Q: The target is the sulfatase N-terminal domain-containing protein from Helicobacter equorum.

Target sequence: MLKAKKPTFIMMLTISNHPPFATPKSFKTPEYALDSVMPLFTSKDPQRVRLATEAFTYASDAFGNFVSAIRHNPMLKDNVIIGASGDHLCRDMKQGANIALDHSVPFYLYIPTAIAKDLNFNPDTLGSHKDIFPTLYALSLQEYNFLSLGGRNLFDTNAKDTYTFAYNEAVWIDKDGIYPLGLDTGFTYITKNGIITPQESFIIPESKKQFIQNYIKLSWWQINYRIYGENTQK

Starting minibinder: MKLDYKVKNFFELVENLNEILKKAGISSENNELGSDQKVLKAKKGFLMILIFQDKNTGKKNIIIIEFDEKTGEYEVVDVIK

Predicted starting complex, target first:
């Protein structure tokens, strides 16, 4: 990678921050931090909580060290864009207080200063996993057209509000509210420092439920085509 | 049946689905999109076969949409009532 002469895309999946939470034996979580995190977990087993916390800390530290190595390498610091995201909330943690937060994951970007200085970013903008690749392509490719099947460039300040939404299997969030899937009650919300906080409840209009359901049903076409599509030759 | 109906992207396809039904003479109030979508490879990209079911009669109504991989556009190419 460090000696590549052509544009390169690398995708990595880490495994340590997943049960059974294996980490190098040399890596240790500070002992006194356990009391501060135990209330956040559903488990009452201190060893289970310690292993999960240690795995998260190790993965985060490893990622930070990786980014630091890139930033301190004169050949890479201005030539590399890094996107990193979680896939879902740790299932051992308590949920229920804030449905938006319960289904949120971080999305970290390292962007070289020469590119970053020209970006306008609203840190309170809505986004989800569908937006990761459109964003990375917009940052790294000039004059290259790509087909986005529902995602947007998160730095596009001219995007219509109707294209600024986030969803997963449990919740849909757009400019008008938080819409738990399969339920009749949605919430208005405020966003501060990237944190979405539900406010007042409302009855979800049937037309909105239908739109969300249709979007999700139709969005599976790409997966169905790429994995299960039939060969139409001859 | 041909409709002269084309949209610029996936979000607009979903947003205008009820208008497509209306132009096809299919009641959007009575017809729900099923979970059983079929997708077939086609010359321009693929065909999306959207199967709707009338809540009152159980009748299935089908809208066939062609996706153009080069333009990113969706076009209604057939309606089967």
């Amino acid at each position: 990678m460090l000696k590549a002469k052509k544009p390169t895309f690398i995708m990595m999946l880490t495994i340590s921050n997943h049960p059974p939470f294996a980490t190098p034996k040399s890596f240790k979580t500070p002992e006194y931090a356990l009391d501060s995190v135990m209330p956040l977990f559903t488990s009452k087993d201190p060893q289970r909580v310690r292993l999960a916390t240690e795995a998260f800390t190790y993965a985060s530290d490893a990622f930070g060290n990786f980014v630091s190595a890139i930033r301190h390498n004169p050949m890479l610091k201005d030539n590399v864009i890094i996107g990193a995201s979680g896939d879902h909330l740790c299932r051992d943690m308590k949920q229920g207080a804030n449905i938006a937060l319960d289904h949120s994951v971080p999305f970290y970007l390292y962007i070289p200063t020469a590119i970053a200085k020209d970006l306008n970013f609203n840190p309170d903008t809505l986004g989800s996993h569908k937006d990761i690749f459109p964003t990375l392509y917009a940052l790294s490719l000039q004059e290259y057209n790509f087909l986005s099947l529902g995602g947007r460039n998160l730095f596009d300040t001219n995007a219509k509000d109707t294209y600024t939404f986030a969803y997963n299997e449990a919740v849909w969030i757009d400019k008008d509210g938080i819409y738990p899937l399969g339920l009749d009650t949605g919430f208005t919300y405020i966003t501060k420092n990237g944190i979405i906080t539900p406010q007042e409840s409302f009855i979800i209009p049937e037309s909105k439920k239908q739109f969300i359901q249709n979007y999700i049903k139709l969005s599976w076409w790409q997966i169905n085509y790429r994995i299960y599509g039939e060969n139409t030759q001859k | 049946m041909k409709l002269d109906y084309k949209v610029k992207n996936f979000f607009e396809l979903v947003e205008n689905l009820n208008e497509i039904l209306k132009k096809a003479g299919i009641s959007s109030e009575n017809n729900e999109l099923g979970s059983d979508q079929k997708v077939l490879k086609a010359k321009k990209g693929f065909l999306m076969i959207l199967i709707f079911q009338d809540k009152n009669t159980g009748k299935k109504n089908i809208i066939i949409i062609e996706f153009d991989e080069k333009t990113g556009e969706y076009e209604v190419v057939d309606v089967i009532k």

A: Every structure and binding verdict here comes from computation, not from measurement.

Q: Binder V39, in strand 3, rests against target W221 and Y225. Is the V39→W mutant a better binder than the starting design?

A: No, they are predicted to be on par, so the starting design remains the incumbent. Tryptophan keeps both partners and reaches target G229, but binder K41 loses target Y225 and binder F46 loses target W221. The gains and losses may cancel.

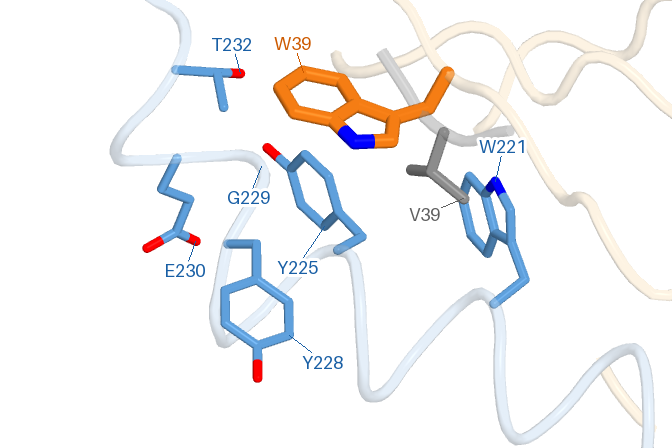
V39→W near target W221, Y225 and G229, with the old side chain gray, the new one orange and target residues blue. These views use one predicted model apiece and draw its polar contacts as dashes; the text goes by what most predictions agree on, which may be fewer bonds.

Q: Binder F46, in strand 4, also lies against target W221 and Y225. Would dropping F46→Y mean missing a better binder?

A: No, it is expected to bind about the same. Tyrosine keeps both contacts, and its added hydroxyl seems to contribute little.

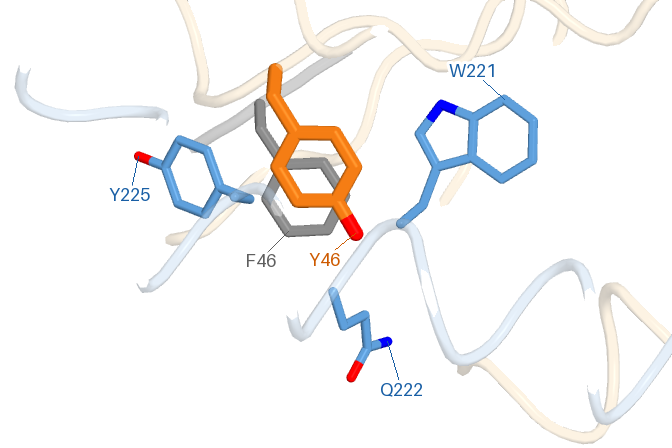
F46→Y beside target W221, Q222 and Y225.

Q: Binder F67, in strand 5, contacts target L147. Is F67→M neutral for binding?

A: Yes, neutral in the prediction. Methionine makes no stable contact with the target, which suggests that the ring's contact is dispensable in this design.

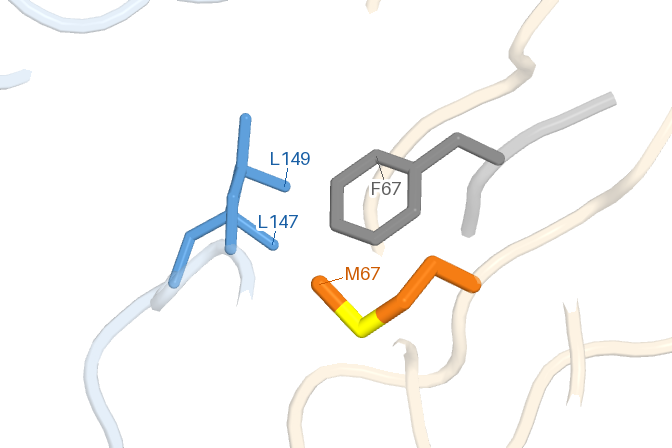
F67→M with target L147 and L149.

Q: Binder G72, in strand 6, has no lasting contact with the target. Does G72→F sacrifice binding strength?

A: No, predicted strength improves, and this mutant becomes the incumbent. The ring settles against target loop residues N145, F146 and L147. Elsewhere, binder L13, Q37 and F46 gain contacts, while binder N9 and E12 lose hydrogen bonds to target Y163. Covering the loop may help, though the wider rearrangement could matter too.

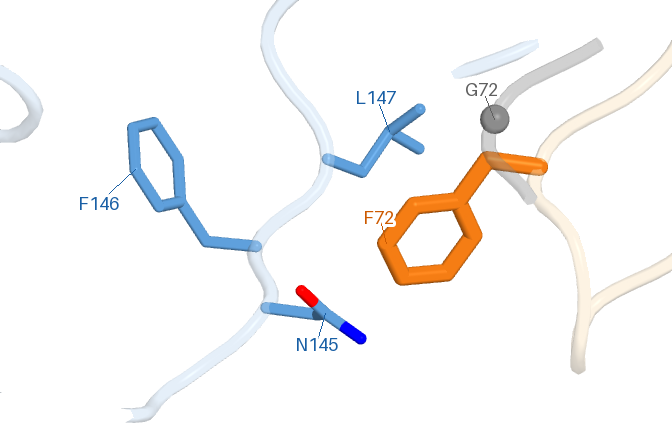
G72→F with target N145, F146 and L147.

Q: Binder D36, in a loop, only grazes target W221. Does the D36→E mutant bind better than the incumbent?

A: No, the two are modelled as comparable. Glutamate keeps the negative charge and finds no steady partner, so its extra length apparently goes unused.

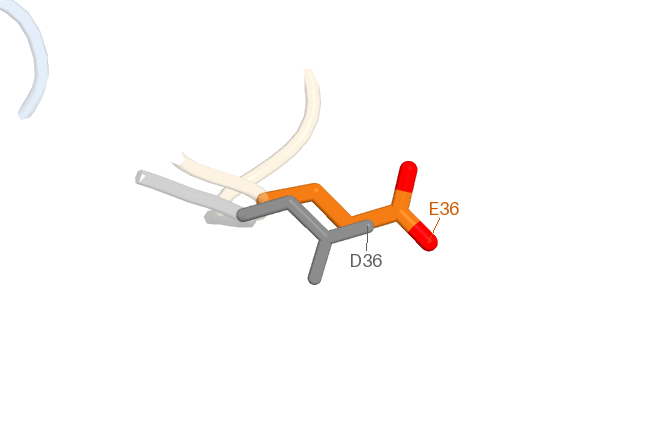
D36→E, with no target residue near enough to be drawn.

Q: Binder L50, in strand 4, sits against target L218 and W221. I'm tempted to drop L50→K. Would I miss a better binder?

A: No, drop it; predicted binding falls sharply. Lysine loses both contacts and merely brushes target K217, and the binder's hydrogen bonds to target Q210, Q222 and Y225 disappear. A positive charge probably fits poorly on this hydrophobic patch, especially near another lysine.

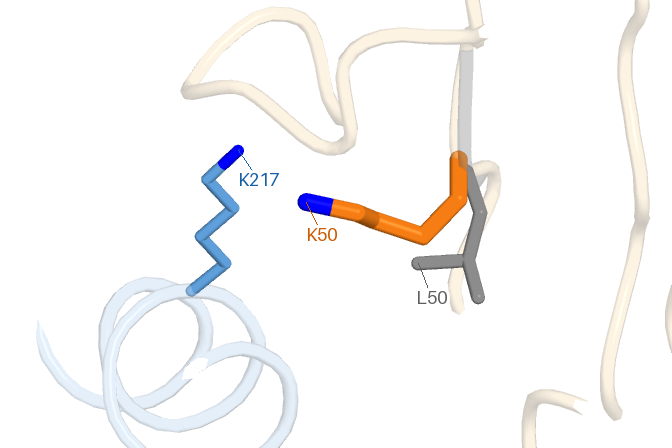
L50→K near target K217, with the old binder laid onto the new pose.

Q: Binder K38, in strand 3, makes only glancing contact with target W221. Is K38→L a neutral edit?

A: No, it is predicted to be detrimental. The new residue's backbone hydrogen-bonds to target W221, and binder V39 gains contact with that ring, but binder L50 loses it and binder F46 loses target Q222. The cost may lie in this disturbed packing nearby.

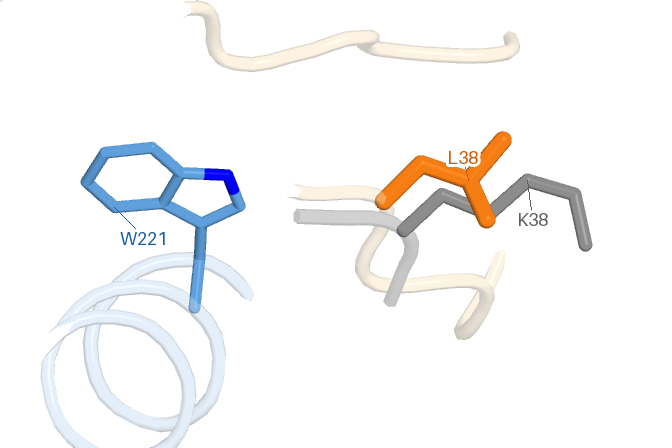
K38→L beside target W221.

Q: Binder M48, in strand 4, touches target L218 and W221. Does M48→V give up binding strength?

A: Yes, computed strength drops. Valine keeps target W221 but no longer reaches L218, and binder Q37 loses target W220 and W221. A short, branched side chain probably cannot span the space that flexible methionine fills.

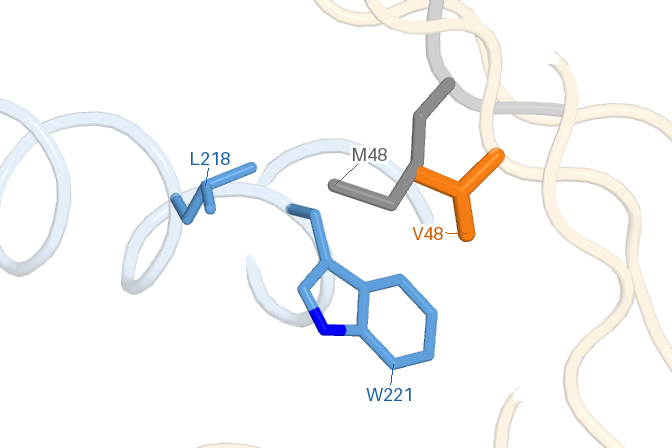
M48→V with target L218 and W221.

Q: Binder L33, in strand 2, nestles against target K217 and L218, with a backbone hydrogen bond to that lysine. Is the L33→Y mutant better than the incumbent?

A: No, it is predicted to be a poorer binder. Tyrosine contacts target Q213, N214 and K217 and hydrogen-bonds to N214, but gives up the backbone bond and target L218. The new polar partners seem a poor exchange for leucine's fit.

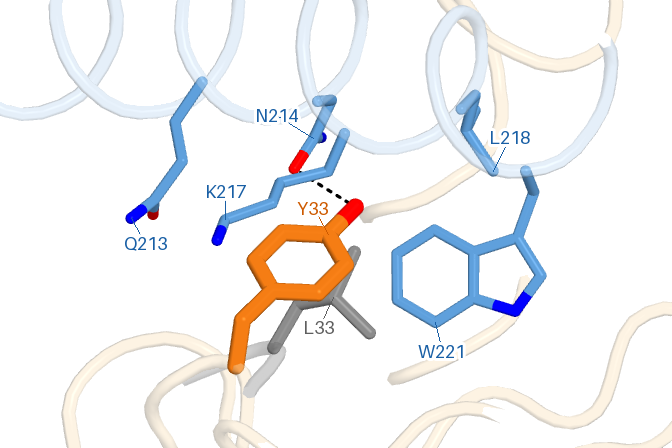
L33→Y among target Q213, N214, K217 and L218.

Q: Binder F10, in helix 1, contacts target L149, Y215, L218 and S219. Would leaving out F10→L mean missing a better binder?

A: Yes, keep it; it is predicted to bind better, making G72→F + F10→L the incumbent. Leucine lets go of target L149 but holds the other three. The pose shifts, binder N9 regains its hydrogen bond to target Y163, and binder V14 and L33 meet target N214, though a few other contacts go. The smaller side chain may let the binder seat more comfortably against the target helix.

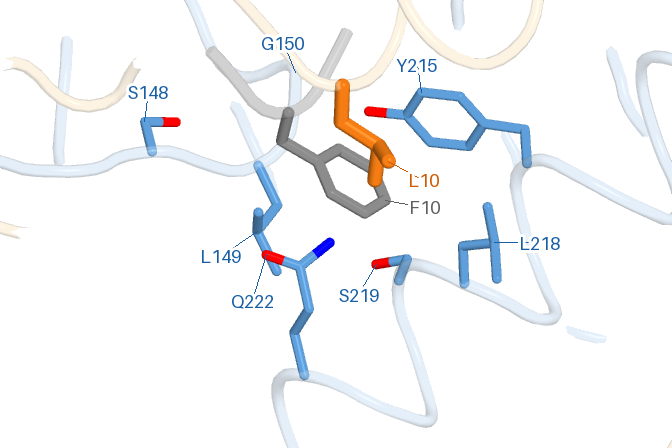
F10→L among target L149, Y215, L218 and S219.

Q: Binder F72 still covers target N145, F146 and L147. Is reverting it with F72→G neutral?

A: Yes, modelled binding is about the same, and the incumbent keeps F72. Glycine only skims target L147, and binder F67 loses that residue too. The contacts don't explain why removing a previously helpful ring costs so little; perhaps it matters less in the pose adopted with binder L10.

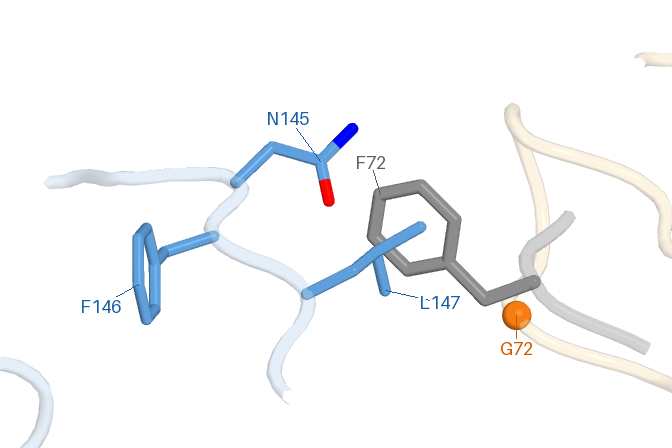
F72→G with target N145, F146 and L147.

Q: Binder K41, in strand 3, now lies against target E230 and makes a backbone hydrogen bond to it. Does K41→P sacrifice strength?

A: No, predicted strength is preserved. Proline keeps the contact, but has neither a positive charge nor a backbone NH, and the hydrogen bond is gone. Neither the bond nor the charge appears essential here.

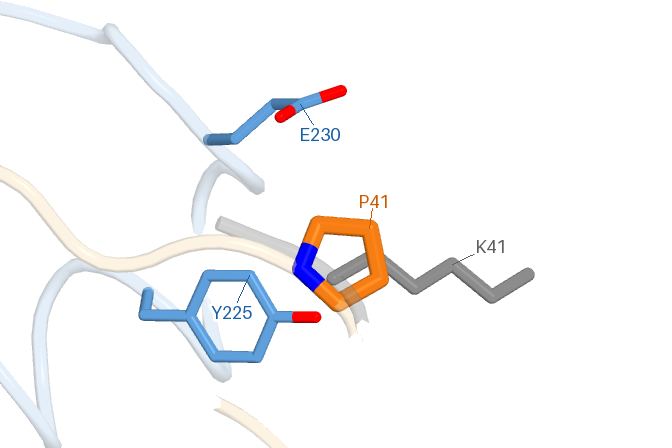
K41→P near target Y225 and E230.

Q: Binder K38 now lightly touches target W221 and N231. Does the K38→R mutant beat the incumbent?

A: No, they come out level in the prediction. Arginine just brushes target W221. Given the earlier decline with leucine, this position may prefer a long, charged side chain, although the two edits are made on different incumbents.

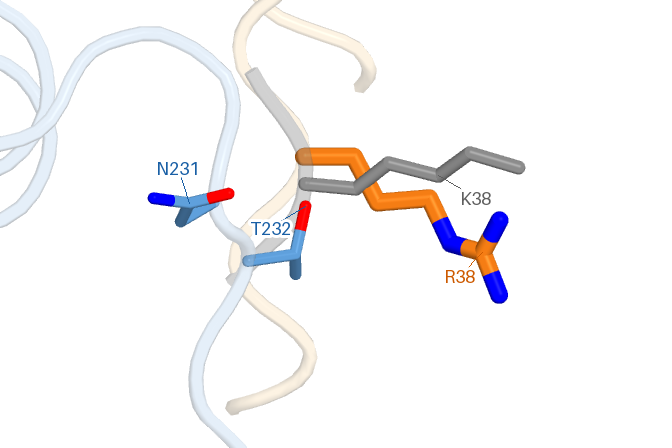
K38→R near target N231 and T232.

Q: Binder L10 rests on target Y215, L218 and S219. If I skip L10→I, do I miss a better binder?

A: No, skip it; binding is expected to be far worse. Isoleucine keeps target Y215 and L218 but trades S219 for W221. The pose shifts, binder G34 loses its backbone hydrogen bond to target K217, and binder Q37 loses target W221 and N224. Leucine and isoleucine are the same size, so shape is the likely cause: unlike leucine or phenylalanine, isoleucine branches right beside the backbone.

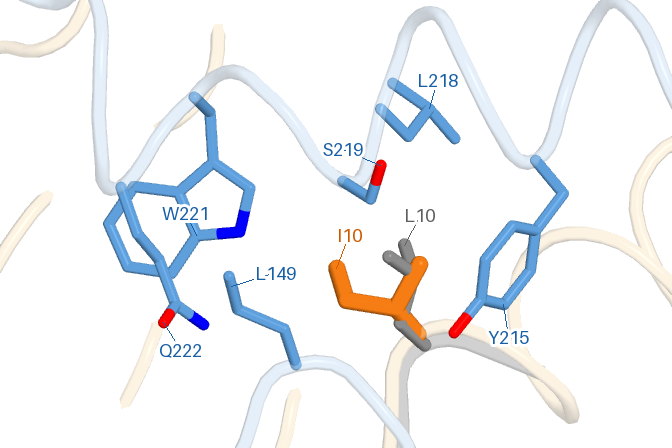
L10→I among target Y215, L218, S219 and W221.

Q: Binder Y74, in strand 6, leans on target Q222 and hydrogen-bonds to it. Is Y74→E neutral for binding?

A: No, it is predicted to be severely detrimental. No reliable bound arrangement emerges, so its new contacts are unknown. Swapping a large ring for a charged group may remove support for the interface or for the binder's own fold.

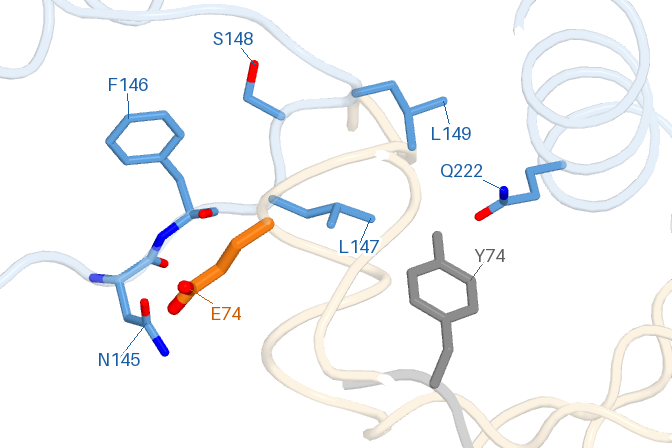
Y74→E near target L147, L149 and Q222, with the mutant laid onto the earlier design's pose.

Q: Binder E15, in helix 1, scarcely reaches target F211. Does E15→D cost binding strength?

A: No, computed strength holds. Aspartate sits against target F211, but a small charged group probably gains little from touching a hydrophobic ring.

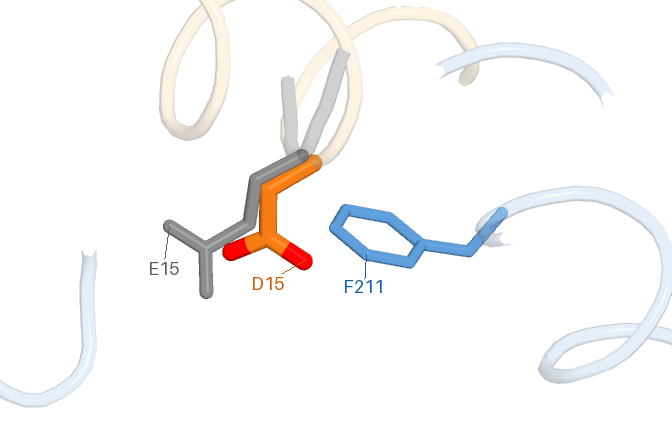
E15→D beside target F211.

Q: Binder L40, in strand 3, has only faint contact with target Y225 and E230. Is the L40→Y mutant a better binder than the incumbent?

A: No, they are predicted to be on par. Tyrosine lies against target E230, a loop contact that may be too peripheral to matter.

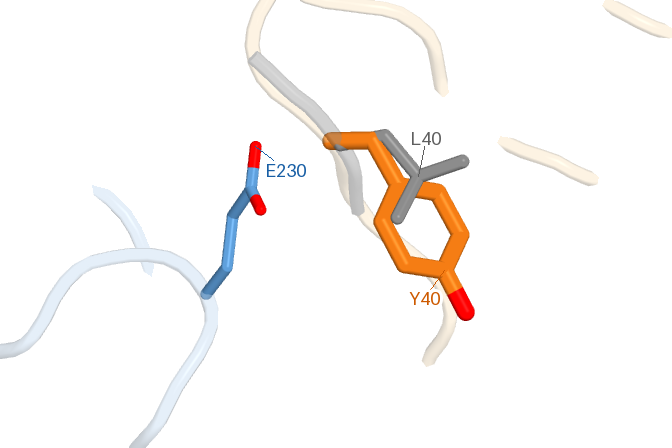
L40→Y beside target E230.

Q: Binder F72 contacts target N145, F146 and L147. Would dropping F72→M mean missing a better binder?

A: No, it is expected to bind about the same. Methionine keeps only target L147. Together with the glycine result, this suggests that the incumbent depends little on covering that loop.

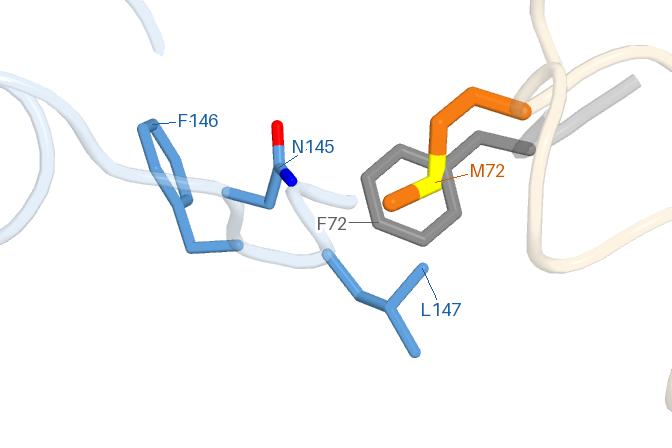
F72→M with target N145, F146 and L147.

Q: Which design is best overall?

A: It is G72→F + F10→L, which has a confidently modelled interface and is predicted to bind far better than the starting design.

Final sequence: MKLDYKVKNLFELVENLNEILKKAGISSENNELGSDQKVLKAKKGFLMILIFQDKNTGKKNIIIIEFDEKTFEYEVVDVIK

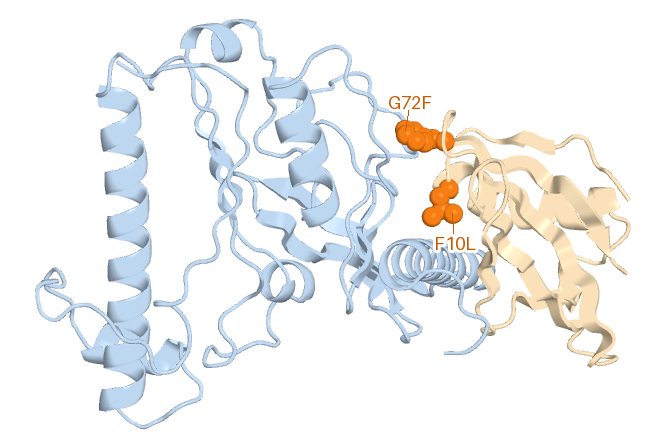
The whole final complex, with the target pale blue, the binder pale orange and the side chains from G72→F + F10→L as orange spheres.

Q: What does this target want from a binder?

A: The predictions favor closely fitted hydrophobic side chains along the target's helical stretch from F211 to Y225, especially around L218 and W221. At binder position 10, leucine does better than phenylalanine and far better than isoleucine. The favored binder also keeps leucine at 33 and 50, the reach of methionine at 48 and tyrosine at 74. Binder F11 and V14 cover target F211 and Y215, and binder N9, G34 and Q37 add hydrogen bonds, though no edit tests these directly.

Phenylalanine at binder position 72 helps alongside F10 but seems optional alongside L10. Binder positions 15, 36, 39, 40, 41, 46 and 67 each tolerate the one replacement tried, without predicted gain, and 38 accepts lysine or arginine. The predictions argue against lysine at binder position 50, glutamate at 74, branching beside the backbone at 10 or 48, tyrosine at 33 and leucine at 38.